Shaping a nanobody against a pyrin domain-containing protein

The target was a pyrin domain-containing protein from Pelobates, possibly a single domain of it, and the binder was a 120-residue nanobody.

Target sequence: MARTTRGLILSALEDLLEVDFRRFKNHLNDATIITGFGPIPRGRLENADRMDTANIVYNHFSERNSLIATIITLEAIDQRSLADRLRNEIPANYQADLR

Starting nanobody: QVQLVETGGGLVQAGGSLRLSCAASGNIVSTYDMGWFRQAPGKQRELVAAILPEGLTLYADSVKGRFTISRDNTKGSVYLQMNSLKPEDTAVYYCAAGDPRGGDDEFDYWGRGTQVTVSS

Co-folded model of the target and the binder:
């Protein structure tokens, strides 16, 4: 089954414990994760569940950037196993469109 | 504008090593997605490795543990260290670059490629 970028983000957030999910949201608010994209405001995040947060990240960073921002944020909160699993899914999405 | 020039290809025996270099014009190696693709005769071009501005590295399953991508922001160059080479690594290797700030980024800039041939 093919996975969407939004679905990959959500799947990773569903695997976070509640304390780590709060750390994830705090990092999105506190940091510039990708140059050119500002932090996500606290008001958007504070009551967002995992599905809401996946949508917010996807819309804030756009497709390629949303997945990369998720991986970087997971690494920043010491969730390296989840980050590595997402990293392993990316090469299939980087197919060369050389037509 | 953006120009990419690959060097370091050649003929090597199986089990050997090669290091590919990509000289990029402009100061893009720290701000663009940089990657190595390869294309063997009769096959589709495939991503081998990428290094992103944020420092994240990505590898195809077929090369994990054997190839290492790196960059030198001062020289404006990207490298692919290829160890434990196999005959199936034989291909033309292309350096590619894409600006991630466009959102749905593909690799828009391509070098001419460098031939890597691994003999048995």
């Amino acid at each position: 089954m093919a996975r969407t970028t939004r679905g990959l983000i959500l799947s990773a957030l569903e695997d976070l414990l509640e304390v780590d999910f709060r750390r994830f949201k705090n990092h999105l608010n506190d940091a510039t994760i990708i140059t050119g994209f500002g932090p996500i405001p606290r008001g958007r995040l504070e009551n967002a569940d995992r599905m809401d947060t996946a949508n917010i990240v996807y819309n804030h960073f756009s497709e390629r950037n949303s997945l990369i921002a998720t991986i970087i944020t997971l690494e920043a909160i010491d969730q390296r196993s989840l980050a590595d699993r997402l990293r392993n899914e990316i090469p299939a999405n980087y197919q060369a469109d050389l037509r | 504008q953006v120009q990419l020039v690959e060097t370091g290809g050649g003929l090597v025996q199986a089990g050997g090593s090669l290091r590919l270099s990509c000289a990029a014009s402009g100061n893009i190696v720290s701000t663009y997605d940089m990657g190595w693709f390869r294309q063997a005769p009769g096959k589709q071009r495939e991503l081998v490795a990428a290094i992103l501005p944020e420092g994240l590295t990505l590898y195809a399953d077929s090369v994990k543990g054997r190839f290492t991508i790196s960059r030198d922001n001062t020289k404006g160059s990207v490298y692919l260290q290829m160890n434990s080479l196999k005959p199936e690594d034989t291909a033309v290797y292309y350096c590619a670059a894409g600006d991630p700030r466009g959102g749905d980024d593909e690799f828009d800039y391509w070098g001419r490629g460098t031939q890597v041939t691994v003999s048995s």

The site was mostly helical, mixing hydrophobic target residues such as Ile68, Ile90 and Tyr94 with the charged Arg64 and Arg87. At the start, the binder's Asp33 and Glu54 formed salt bridges with target Arg64, leucines of its CDR2 loop covered the isoleucines, and its framework met the target's C-terminal end. Residues are numbered sequentially along each chain, not by an antibody scheme. All structures and binding effects here were computed, not measured. Each design was built on the best one so far, called the baseline.

Design 1. Changing binder Leu58 to Phe in CDR2 and Asp104 to Trp in CDR3 was predicted to strengthen binding. Asp104 had made no steady contact, whereas the large indole lay against target Glu63, Arg64, Leu67, Ile68, Ile90, Asn93 and Tyr94. Phe58 stayed on target Arg87 and Ile90 and traded Tyr94 for Ile68. Burying more hydrophobic surface probably helped, though neither change could be credited alone. Both entered the baseline.

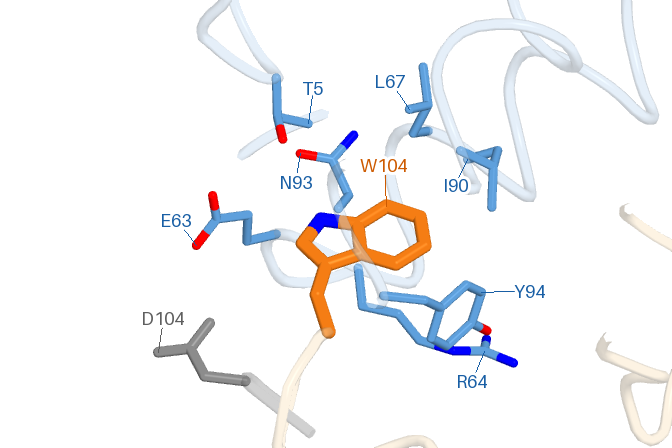
Binder Asp104 to Trp, with the old side chain gray, the new one orange, and target residues including Arg64, Leu67, Ile90 and Tyr94 blue. Throughout, dashed lines are the polar contacts of just the one model drawn; a bond that most other predictions lack is treated as absent in the text.

Design 2. With binder Leu56 to Phe in CDR2 and Asp105 to Phe in CDR3, the modelled interaction lost strength against the baseline. Leu56 had rested on target Ile68 and Ile72, while Asp105 had lacked a steady partner. The variant could not be placed reliably on the target, so contacts could not explain the loss. Neither change was kept.

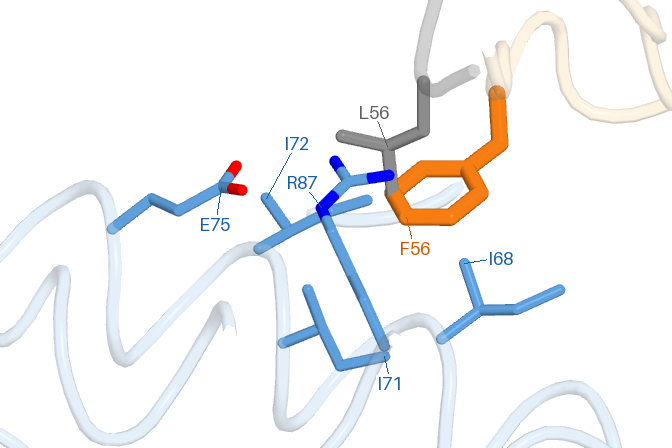
Binder Leu56 to Phe, near target Ile68, Ile71, Ile72, Glu75 and Arg87.

Design 3. Predicted binding after binder Pro53 to Glu in CDR2 and Pro100 to Val in CDR3 was worse than the baseline's. Pro53 had only grazed target Arg64, and Pro100 had packed against it. No dependable complex emerged, but prolines restrict the backbone, and removing them may have loosened the loops. Both prolines stayed.

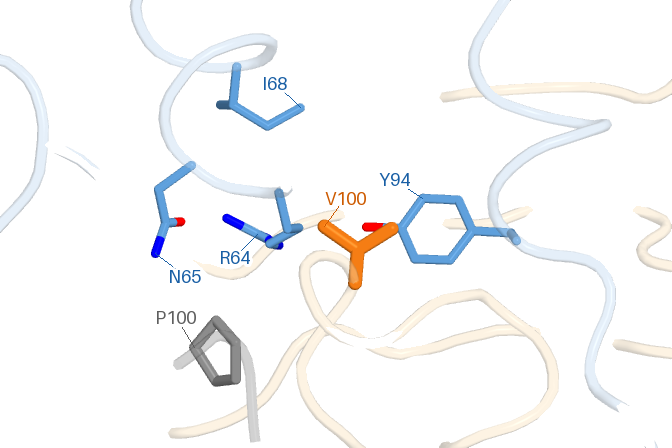
Binder Pro100 to Val, beside target Arg64, Asn65, Ile68 and Tyr94.

Design 4. Incorporating Asp33 to Met in the binder's CDR1 sharply reduced computed affinity. The aspartate had formed a salt bridge with target Arg64 and a hydrogen bond with Tyr94. The variant's placement was uncertain, but a neutral thioether cannot stand in for a carboxylate, which probably accounted for the loss. Asp33 was retained.

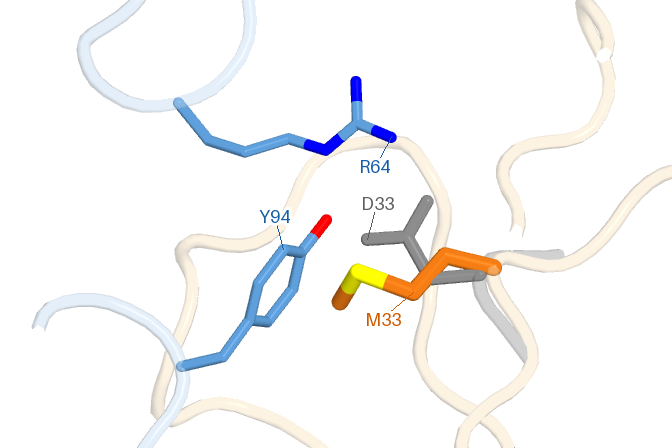
Binder Asp33 to Met, with target Arg64 and Tyr94.

Design 5. Following Glu54 to Leu and Phe58 to Asp in the binder's CDR2, the complex was predicted to be far less stable. Glu54 had paired with target Arg64 and touched Ile34 and Ile72, while Phe58 had covered Ile68, Arg87 and Ile90. The new contacts could not be established. Losing a salt bridge or putting a charge against isoleucines could each have been costly, and both changes were discarded.

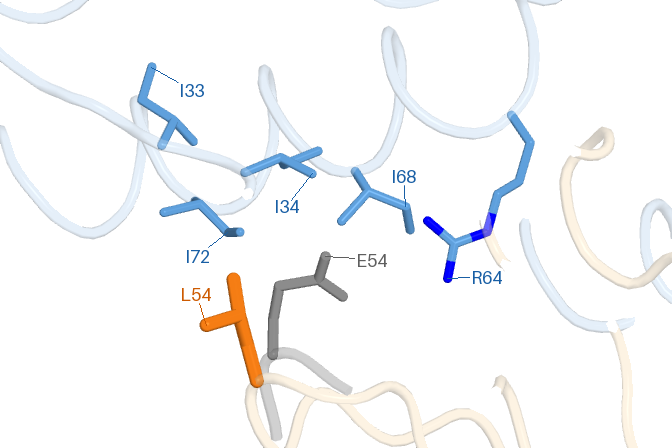
Binder Glu54 to Leu, among target Ile33, Ile34, Arg64, Ile68 and Ile72.

Design 6. With Gly98 to Ser and Asp105 to Phe in the binder's CDR3, the target was expected to be held more tightly. Position 98 made no steady contact before or after, but Phe105 reached target Ile90, which the aspartate had not. The binder also shifted: its Phe37 met target Tyr94 and its Gly103 gained a backbone hydrogen bond to Arg64, while its Asp33 lost the bond to Tyr94. The benefit may have come from the new ring or the wider rearrangement. Both changes were carried forward.

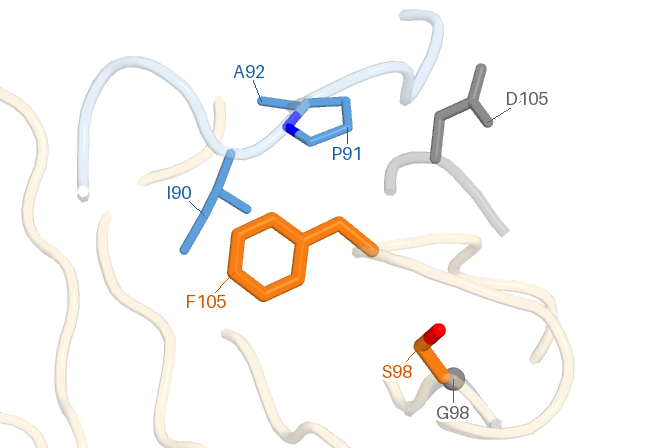
Binder Asp105 to Phe and Gly98 to Ser, with target Ile90, Pro91 and Ala92.

Design 7. The prediction was that binder Trp104 to Gln strengthened binding greatly. Trp104 had covered target Arg64, Leu67, Ile68, Ile90 and Pro91, whereas glutamine merely brushed Glu63 and Arg64. However, the binder moved again, and its Phe105 now lay against target Glu63, Arg64, Leu67, Ile90, Asn93 and Tyr94. Framework Arg45 also gained a backbone hydrogen bond to target Gln95. Removing the indole apparently let the neighboring ring occupy much the same patch in a better overall fit. Gln104 joined the baseline.

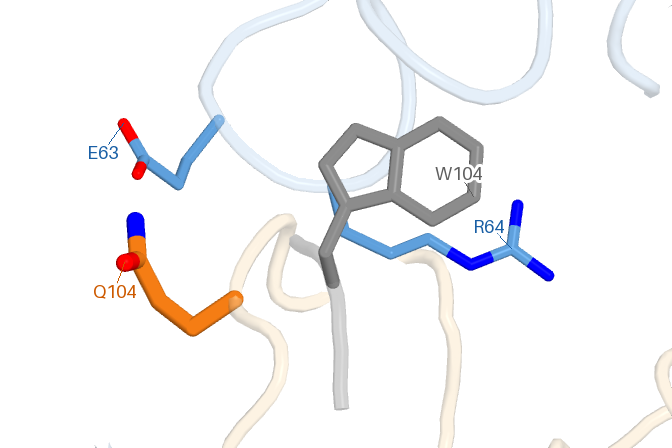
Binder Trp104 to Gln, beside target Glu63 and Arg64.

Design 8. The variant carrying binder Ala50 to Pro in CDR2 and Phe105 to Leu lost much predicted binding strength against the baseline. Either residue at position 50 only skimmed target Tyr94. Leu105 gained a backbone hydrogen bond with target Gln95 but lost Ile90, and binder Arg45 and Leu47 lost their own bonds to Gln95. Poorer seating of CDR3 and the framework was a plausible cause, although the proline could have contributed. The baseline stood.

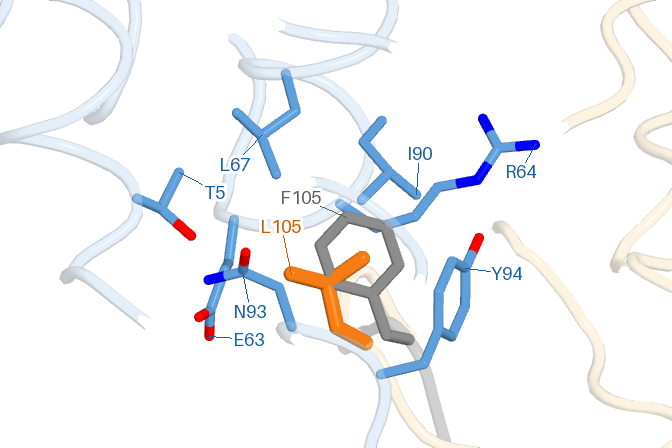
Binder Phe105 to Leu, with target Glu63, Arg64, Leu67, Ile90 and Tyr94.

Design 9. Computed binding after binder Phe58 to Met was far worse than the baseline's. The ring had spanned target Ile68, Arg87 and Ile90, while methionine reached only Ile90 and Pro91. Binder Thr57 also lost its backbone hydrogen bond to target Arg87. A flat ring probably supported that arginine better than a flexible chain did, and Phe58 remained.

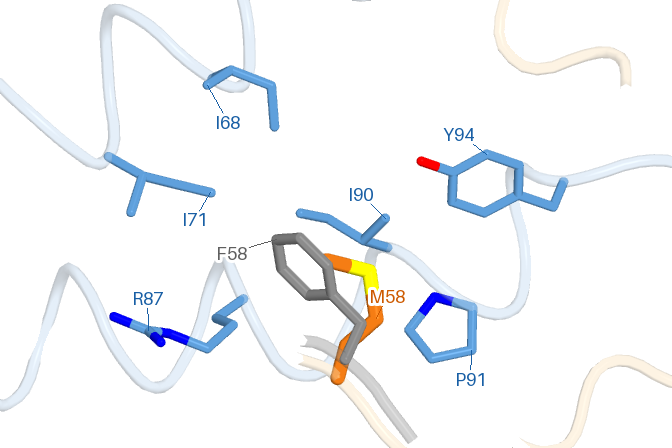
Binder Phe58 to Met, near target Ile68, Arg87, Ile90 and Pro91.

Design 10. Introducing binder Leu52 to Val in CDR2 and Pro100 to Lys reduced predicted affinity. Leu52 had pressed on target Arg64 and Ile68, but the shorter valine scarcely reached Arg64 and Tyr94. Lys100 still lay against target Arg64, now bringing two positive charges together, and the backbone hydrogen bond to Asn65 disappeared. Either lost packing or repulsion could have been responsible. Both changes were dropped.

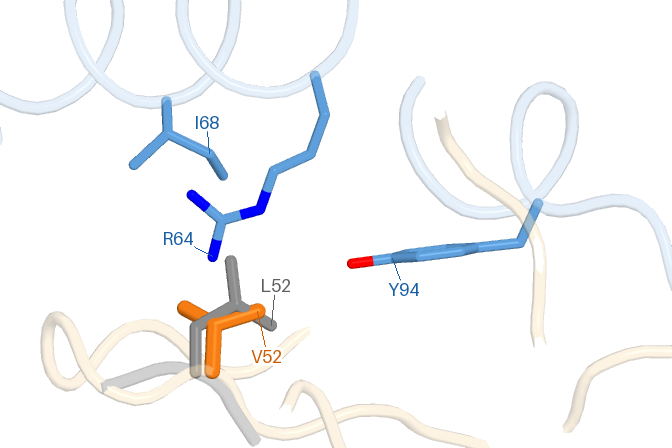
Binder Leu52 to Val, with target Arg64, Ile68 and Tyr94.

Design 11. Following binder Phe105 to Met, the modelled complex was much less stable. Methionine kept most of the ring's partners and bonded to the backbone of target Gln95, but it missed Ile90. The binder's framework lost its hydrogen bonds to Gln95, and its Phe37 left target Leu98. Hydrophobicity alone seemed insufficient here, and Phe105 was kept.

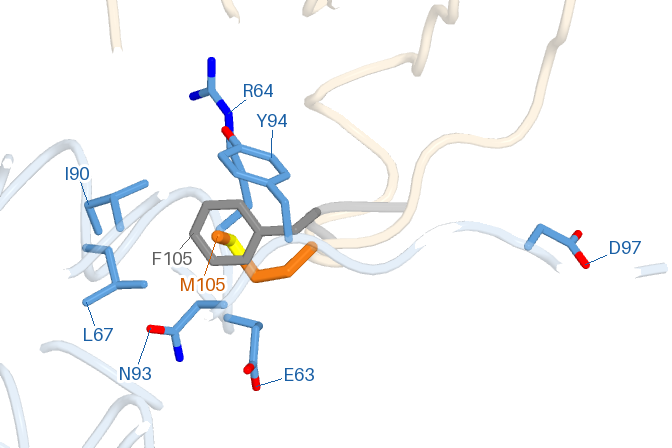
Binder Phe105 to Met, among target Arg64, Leu67, Ile90, Asn93 and Tyr94.

Design 12. With binder Pro100 to Ser, the target was expected to be held far more weakly. Serine preserved the backbone hydrogen bond to target Asn65 but gave up the packing against Arg64. This suggested that the proline ring mattered, as a nonpolar surface, a restraint on CDR3, or both. The baseline was unchanged.

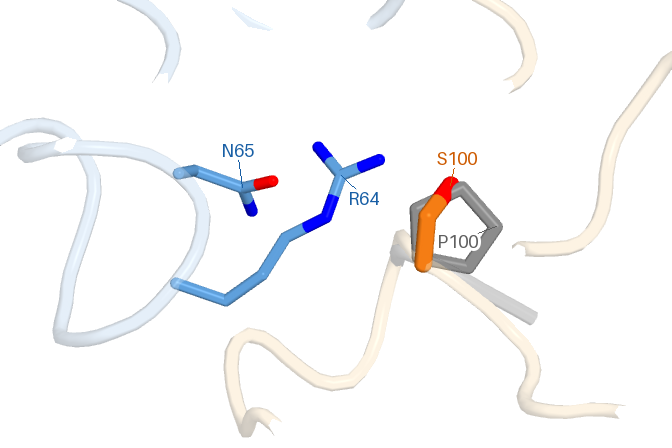
Binder Pro100 to Ser, beside target Arg64 and Asn65.

Design 13. Binder Phe105 to Leu, this time alone, was predicted to weaken binding greatly. Leucine again bonded to the backbone of target Gln95 while losing Ile90, and the framework's bonds to Gln95 disappeared. New contacts from binder Leu56 and Phe58 to target Ile71 evidently did not compensate. The leucine was thus enough for a large loss without the proline of design 8, and it was not adopted.

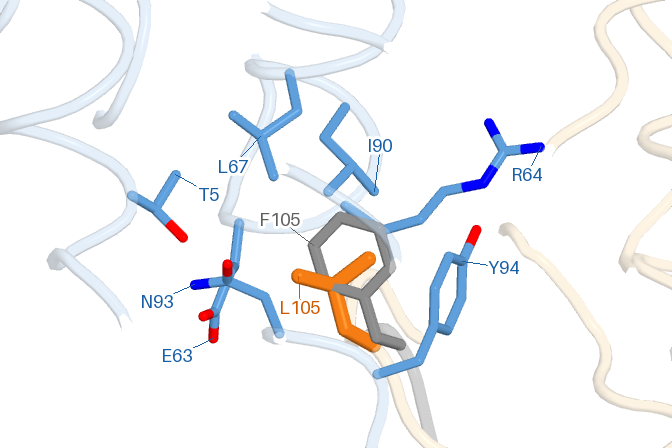
Binder Phe105 to Leu, near target Thr5, Leu67, Ile90, Asn93 and Tyr94.

Design 14. The computed interaction of the binder's Phe105 to Val variant fell far below the baseline in strength. Valine touched target Glu63, Arg64 and Tyr94 but no longer Leu67, Ile90 or Asn93, and the framework again lost its bonds to Gln95. The short, branched side chain appeared unable to span the patch. Phe105 stayed.

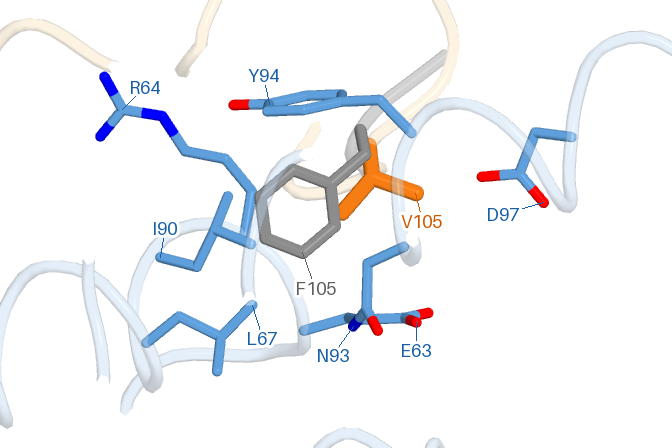
Binder Phe105 to Val, with target Glu63, Arg64, Leu67, Ile90 and Tyr94.

Design 15. Predicted binding after binder Leu52 to Ile and Leu56 to Phe was better than the baseline's. Ile52 kept target Ile68 while releasing Arg64. Leu56 had touched only target Ile68, whereas Phe56 extended over Ile71, Ile72, Glu75 and Arg87. That broader cover may have outweighed the lost hydrogen bond from binder Thr57 to Arg87, though the changes were not separated. Phe56 had also appeared in the weaker design 2, so its value may have depended on context. Both changes entered the baseline.

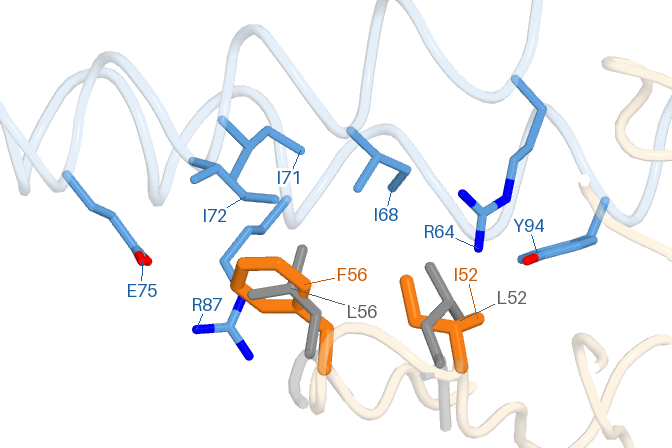
Binder Leu56 to Phe and Leu52 to Ile, with target Arg64, Ile68, Ile71, Ile72, Glu75 and Arg87.

Design 16. Incorporating binder Phe105 to Leu into this baseline reduced expected affinity. Leucine once more bonded to target Gln95 but lost Ile90, and here Asp97 as well. Hydrogen bonds from binder Asp33 to target Tyr94 and from binder Arg45 to target Gln95 also vanished. The aromatic ring again seemed the better fit and was retained.

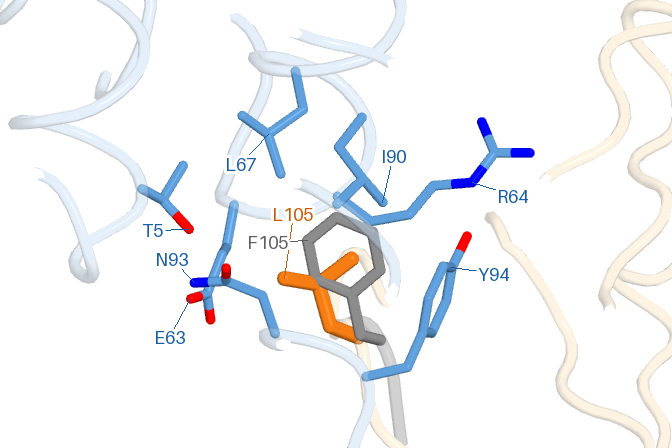
Binder Phe105 to Leu, among target Glu63, Arg64, Leu67, Ile90 and Asn93.

Design 15 was the best overall, with a confidently modelled interface and far stronger predicted binding than the starting nanobody. Its new residues were Ile52, Phe56, Phe58, Ser98, Gln104 and Phe105.

Final nanobody: QVQLVETGGGLVQAGGSLRLSCAASGNIVSTYDMGWFRQAPGKQRELVAAIIPEGFTFYADSVKGRFTISRDNTKGSVYLQMNSLKPEDTAVYYCAASDPRGGQFEFDYWGRGTQVTVSS

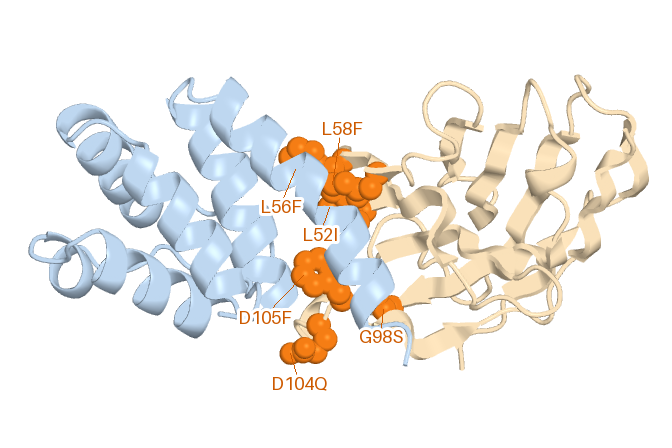
The whole final complex, with the target pale blue, the binder pale orange, and side chains that differ from the start as orange spheres.

The predictions favored a binder that surrounded target Arg64 with the acidic Asp33 and Glu54 and the ring of Pro100. On the hydrophobic surface they favored aromatic side chains: Phe105 against target Leu67, Ile90 and Tyr94, and Phe58 against Arg87 and Ile90. Binder Ile52 and Phe56, supported only as a pair, covered the target helix from Ile68 to Glu75, while framework Arg45 and Leu47 made backbone hydrogen bonds to target Gln95. The predictions disfavored Met at binder position 33 or 58, Ser at 100, aliphatic replacements for Phe105, and a bulky Trp at 104 beside that ring. Less certainly, because these changes came in pairs, they also argued against removing the acid at 54, shortening 52, or placing a negative charge at 58 or a positive one at 100.